Mutations at a nanobody interface with a VVA0879 family protein

A loop tryptophan, with an aspartate as its neighbour, was the most distinctive residue of the site on the target, a VVA0879 family protein from Actinomycetes. All structures and binding effects described here, however plausible, were computed rather than measured.

Target sequence: MTATTEPRTLTQAELIVEATDRFGADPLKWAFLCPSCGDIATGQDFREALAANPRKHRSGADLTASDIVGQECIGRTLGALLKGQGKYAGRGCDWAAYGLFAGPWTITLPEGRTMHAFPLAPAA

Starting nanobody: QVQLVESGGGLVQAGGSLRLSCAASGSTFSDLAMGWYRQAPGKQRDFLAVISIRGNTLYADSVKGRFTISRDNAKNTAYLQMNSLKVEDTAVYYCAAEYSYDPGTTYWGQGTQVTVSS

Residues were numbered sequentially along each chain, not by an antibody scheme. In the starting model, the binder's CDR2 loop lay against target Trp95 and formed hydrogen bonds with Asp94. CDR1 reached target Lys83, while CDR3 met target Arg58, Arg76, Leu81 and the stretch from Tyr98 to Leu100. Each trial mutated the best design so far, called the reference, and was compared with it.

Trial 1. D31E and S100D altered binder Asp31, which formed a salt bridge with target Lys83, and binder Ser100, whose backbone hydrogen-bonded to target Arg76. The pair was predicted to diminish binding greatly. Glu31 kept the bridge, but Asp100 only grazed target Arg76 and Leu81, and binder Arg54 lost contact with target Tyr88. A poorly paired charge may have been costly, though neither mutation was tested alone.

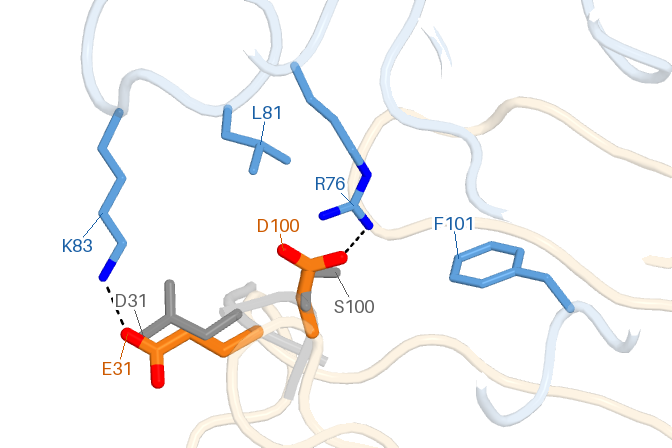
D31E and S100D with target Arg76, Leu81 and Lys83, showing old side chains in gray, new ones in orange and target residues in blue. These views use one predicted model apiece and draw its polar contacts as dashes; the discussion ignores those that don't recur across predictions.

Trial 2. D31F and E98I replaced binder Asp31, the partner of target Lys83, and binder Glu98, which rested on target Gly99 and Leu100 and hydrogen-bonded to the latter's backbone. The predicted effect was strongly negative. The nanobody could not be placed reliably, perhaps because two polar anchors had gone at once.

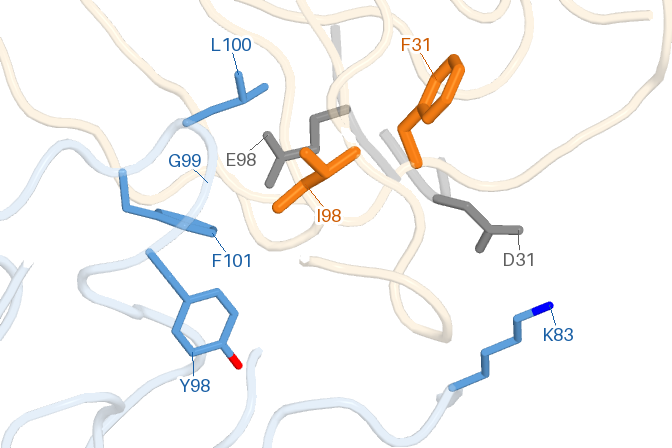
D31F and E98I with target Lys83, Gly99 and Leu100.

Trial 3. M34V shortened binder Met34, which had only marginal contact with target Leu100. It was predicted to boost binding, and the variant became the reference. Val34 was equally peripheral, so the contacts did not explain the gain.

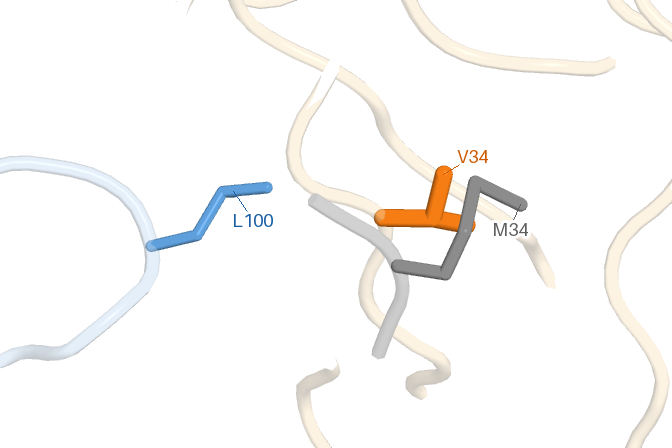
M34V with target Leu100.

Trial 4. G35I and P103F enlarged binder Gly35, which just reached target Leu100, and binder Pro103, which lay against target Tyr98. Together they were predicted to diminish binding sharply. No dependable complex emerged; crowding or a reshaped CDR3 could have been responsible.

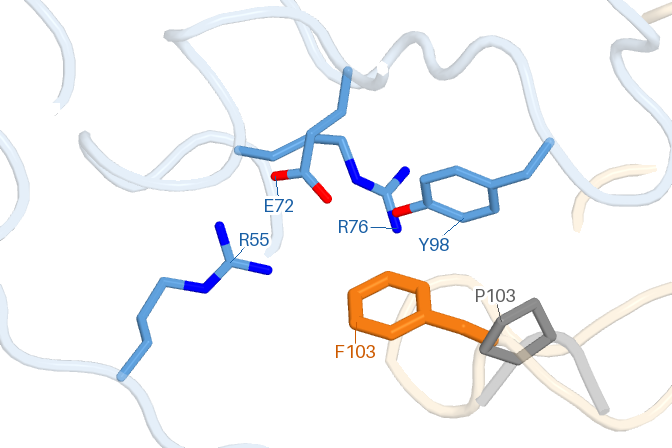
P103F with target Arg76 and Tyr98.

Trial 5. N56D placed a charge at binder Asn56, which hydrogen-bonded to target Asp94 and leaned on Trp95. A large negative effect was predicted. Asp56 retained the tryptophan contact but sat close to the like charge of Asp94, and binder Arg54 lost its bond to the backbone of target Leu82. Exchanging a hydrogen-bond donor for a repelling carboxylate was the likely cause.

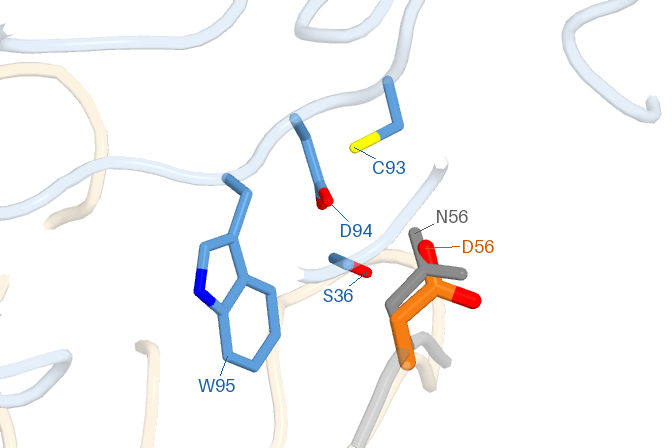
N56D with target Asp94 and Trp95.

Trial 6. E98W substituted an indole for binder Glu98, which contacted target Gly99 and bonded to the Leu100 backbone. This was predicted to diminish binding severely. The binding mode became uncertain, suggesting that a bulky ring could not stand in for a slender polar side chain.

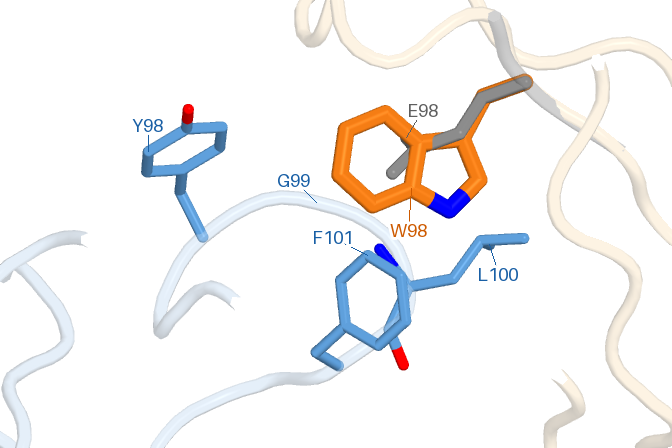
E98W laid onto the reference pose, with target Gly99 and Leu100.

Trial 7. N56Y and P103W introduced aromatics at binder Asn56, beside target Asp94 and Trp95, and binder Pro103, beside target Tyr98. Their predicted effect was strongly negative. Tyr56 lay against target Cys93 and Trp95 without bonding to Asp94, while Trp103 kept the tyrosine contact and added a backbone hydrogen bond to target Arg58. The missing Asp94 bond was a plausible but unisolated cause.

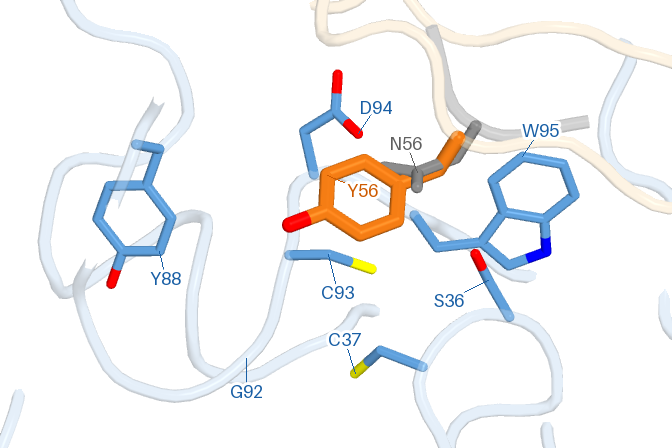
N56Y with target Cys93, Asp94 and Trp95.

Trial 8. S30N and N56P changed binder Ser30, by then only brushing target Lys83, and binder Asn56, the partner of target Asp94 and Trp95. The combination was predicted to diminish binding greatly. Asn30 made no lasting contact, and Pro56 kept only the tryptophan contact. As with the other replacements of Asn56, losing the Asp94 bond probably contributed.

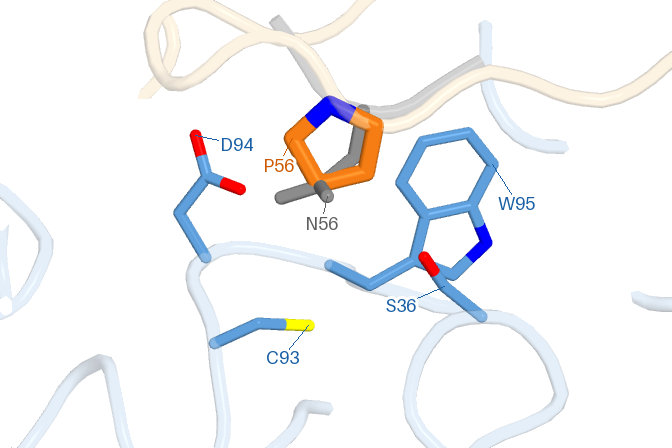
N56P with target Asp94 and Trp95.

Trial 9. S52G removed the side chain of binder Ser52, which hydrogen-bonded to target Asp94 and nestled against Trp95 and Phe101. The predicted effect was large and negative. Gly52 scarcely reached the target, and binder Arg54 and Asn56 also lost hydrogen bonds to Asp94, although Asn56 gained one to target Ser36. The small hydroxyl therefore appeared to organise the surrounding network.

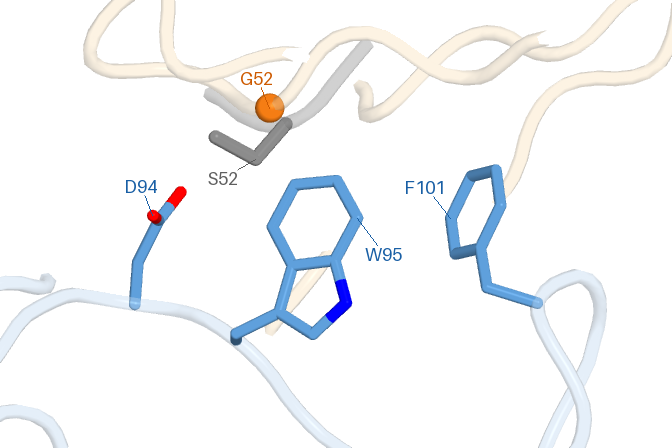
S52G with target Asp94, Trp95 and Phe101.

Trial 10. V34M and S100E restored methionine at binder Val34, on the fringe of target Leu100, and replaced binder Ser100, backbone-bonded to target Arg76. They were predicted to diminish binding. Glu100 added a salt bridge to Arg76 and contacts with target Leu81 and Phe101, but approached the target's acidic Asp94. Binder Ile53 lost its bond to Asp94, and binder Arg54 its contact with target Tyr88. Repulsion, reversal of the favourable M34V, or both could have explained the decline.

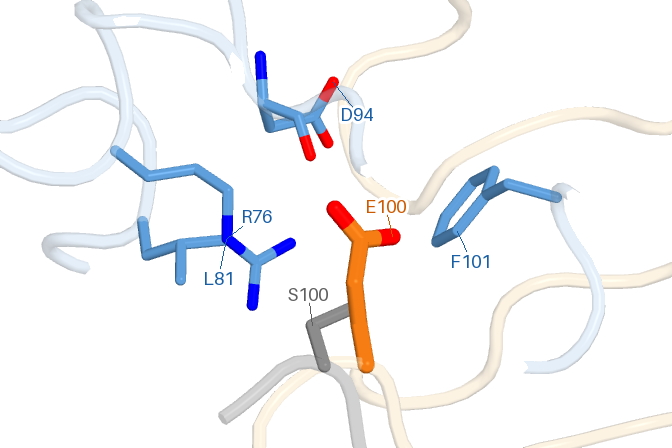
S100E with target Arg76, Leu81, Asp94 and Phe101.

Trial 11. R54K and E98P altered binder Arg54, which bonded to the backbones of target Ala80 and Leu82 and contacted Tyr88 and Asp94, and binder Glu98, the partner of target Leu100. A strongly negative effect was predicted. No trustworthy arrangement was found, possibly because lysine offered fewer hydrogen-bond donors and proline lacked a polar side chain.

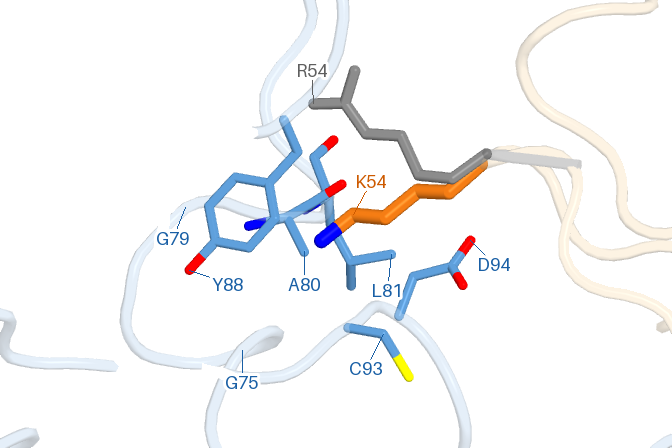
R54K laid onto the reference pose, with target Ala80, Tyr88 and Asp94.

Trial 12. L58M and E98Q changed binder Leu58, which lay against target Trp95, and binder Glu98, beside target Gly99 and Leu100. The predicted effect was positive, and both mutations entered the reference. Met58 reached target Pro35 as well as Trp95, while Gln98 preserved the glutamate's contacts. Broader packing may have helped, as may an amide able to both donate and accept hydrogen bonds.

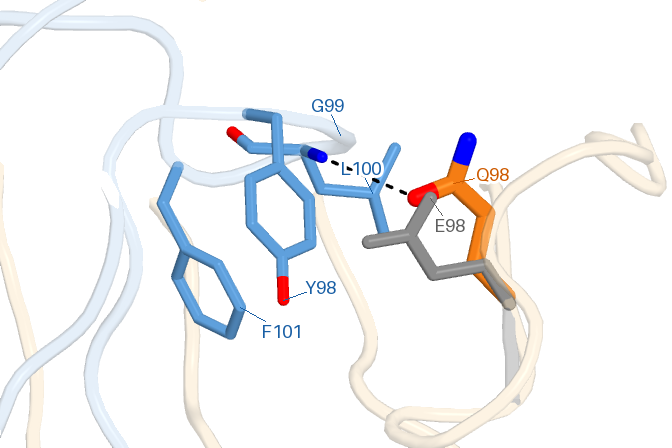
E98Q with target Gly99 and Leu100.

Trial 13. S100D and D102P replaced binder Ser100, backbone-bonded to target Arg76, and binder Asp102, salt-bridged to target Arg58. This pair was predicted to diminish binding. Asp100 formed a salt bridge with Arg76, whereas Pro102 merely rested against Arg58. Binder Tyr101 gained contact with target Tyr98, and binder Arg54 parted from target Tyr88. A stiffer loop may have outweighed the new bridge.

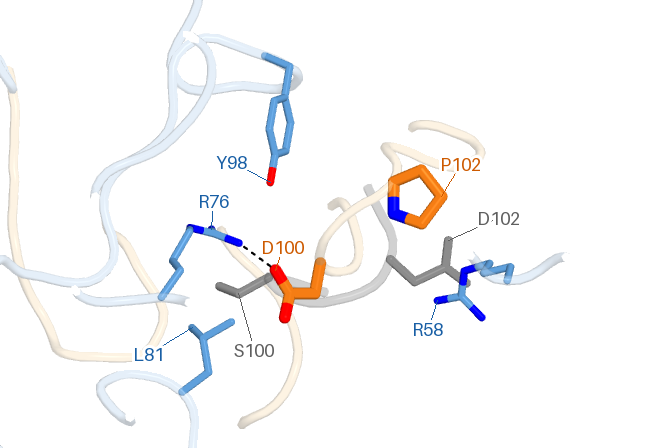
S100D and D102P with target Arg58 and Arg76.

Trial 14. T57S and D102L altered binder Thr57, which skirted target Trp95, and binder Asp102, paired with target Arg58. Predicted binding was essentially unchanged, and the reference was retained. Ser57 remained peripheral, while Leu102 lay against Arg58 and bonded to it through its own backbone, perhaps offsetting the lost salt bridge.

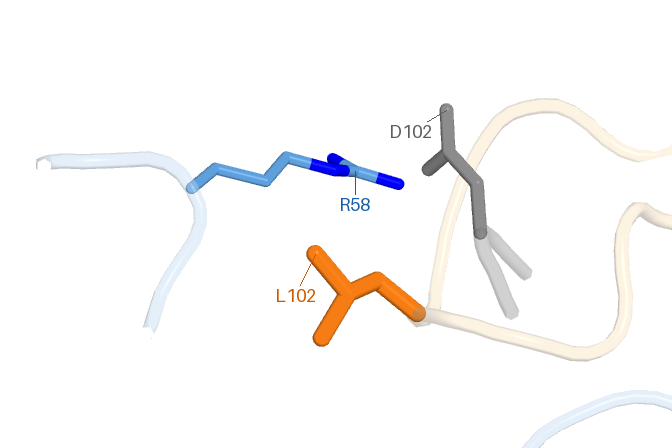
D102L with target Arg58.

Trial 15. Q98E and S100A changed binder Gln98, bonded to the target's Leu100 backbone, and binder Ser100, backbone-bonded to target Arg76. The predicted effect was about neutral, and neither was kept. Both positions held their contacts, suggesting that the serine hydroxyl was dispensable and that either an acid or an amide could serve at binder position 98.

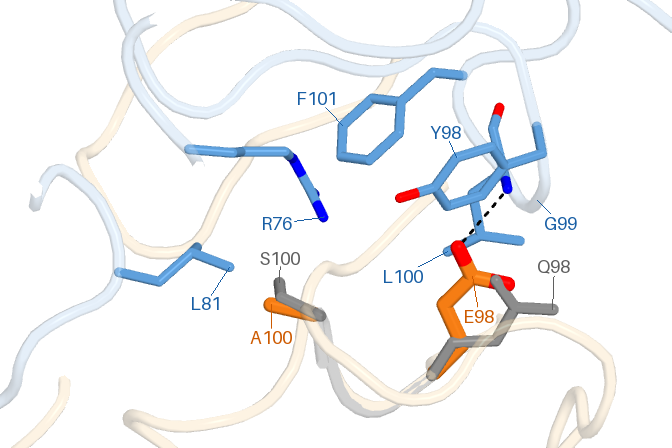
Q98E and S100A with target Arg76, Gly99 and Leu100.

Trial 16. T28D and S100D placed aspartates at binder Thr28, which had no stable target contact, and binder Ser100, backbone-bonded to target Arg76. They were predicted to boost binding and were carried forward. Asp28 formed a salt bridge with target Lys83 and Asp100 with Arg76, although binder Arg54 lost contact with target Tyr88. Charge complementarity probably helped, but the earlier losses involving S100D suggested that its value depended on the accompanying mutations.

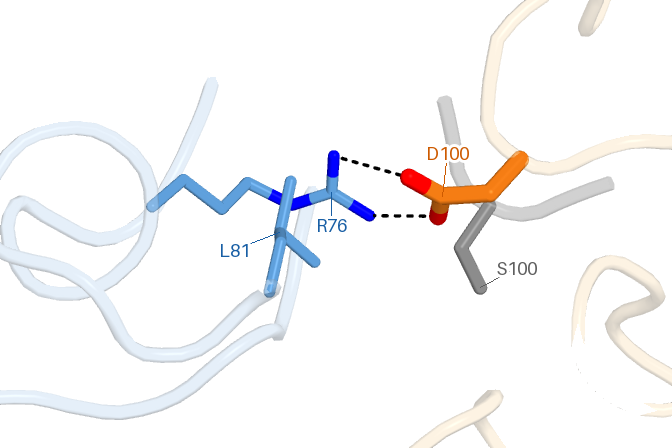
S100D with target Arg76 and Leu81.

Trial 17. R54F replaced binder Arg54, which now lay against target Ala80 and Asp94 and hydrogen-bonded to the Gly86 backbone. The mutation was predicted to diminish binding greatly. Phe54 kept the packing and main-chain bond with Asp94 but lost the other two partners. This target loop apparently suited a long hydrogen-bond donor better than a nonpolar ring.

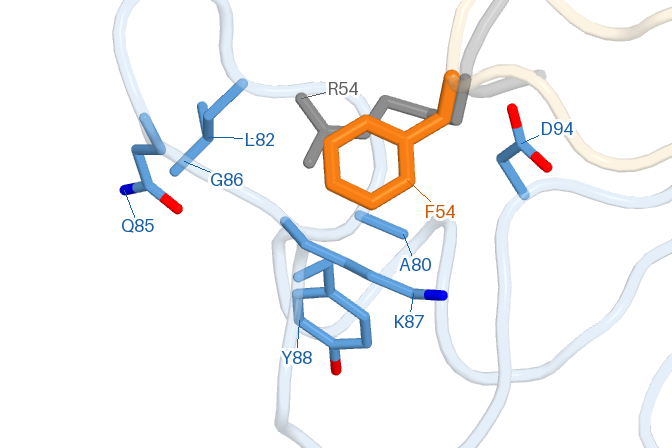
R54F with target Ala80, Gly86 and Asp94.

Trial 18. S52H and Y101D changed binder Ser52, set among target Asp94, Trp95 and Phe101, and binder Tyr101, whose backbone now bonded to target Arg58. Their predicted effect was strongly negative. Asp101 kept that bond, but His52 bonded to the backbone of Asp94 and left Phe101. Target Phe101 also exchanged binder Ala33 for Phe47 and Met58, and binder Tyr37 gained a bond to target Leu100. The larger histidine may have shifted the interface, though its effect was not isolated.

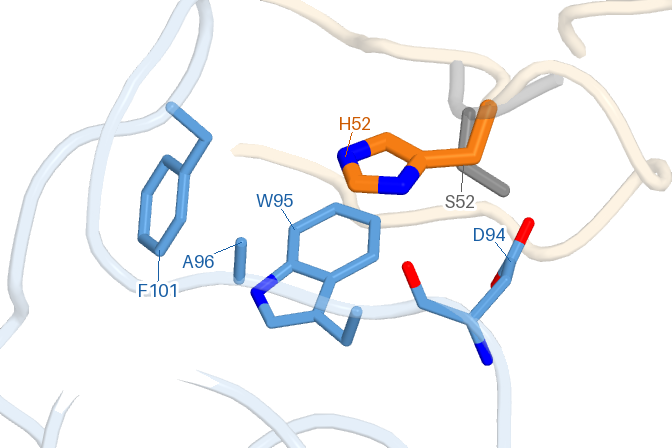
S52H with target Asp94, Trp95 and Phe101.

The best design was that of trial 16, carrying T28D, M34V, L58M, E98Q and S100D. Together these were predicted to boost binding greatly over the start, and the interface was modelled with confidence.

Final nanobody: QVQLVESGGGLVQAGGSLRLSCAASGSDFSDLAVGWYRQAPGKQRDFLAVISIRGNTMYADSVKGRFTISRDNAKNTAYLQMNSLKVEDTAVYYCAAQYDYDPGTTYWGQGTQVTVSS

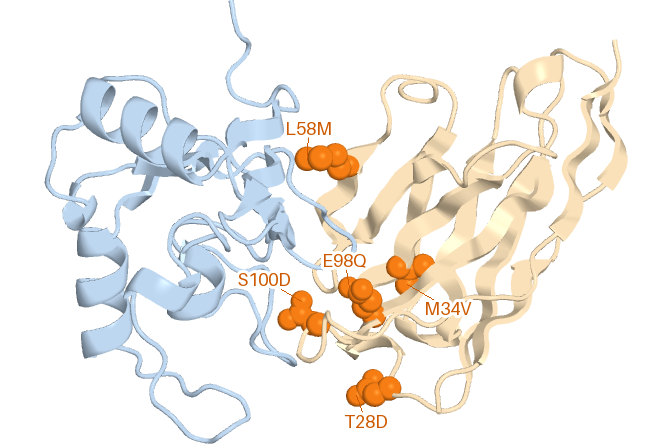
The final complex, with the target in pale blue, the binder in pale orange and side chains that differ from the start as orange spheres.

The predictions favoured a binder built around target Asp94 and Trp95. In CDR2 this meant a small hydroxyl at position 52, arginine at 54 and an amide at 56, with hydrophobic Val50, Ile53 and Met58 supplying packing. Binder position 98 suited glutamine or glutamate, either of which could bond to the target's Leu100 backbone, and valine was preferred to methionine at 34 for reasons the contacts left unclear. Around this core, binder aspartates at 28 and 31 matched target Lys83, and another at 100 matched target Arg76, whereas the salt bridge from binder position 102 appeared replaceable. The predictions argued against placing an acid beside target Asp94, stripping CDR2 of its hydrogen-bonding side chains, or putting bulky or nonpolar residues at binder position 98.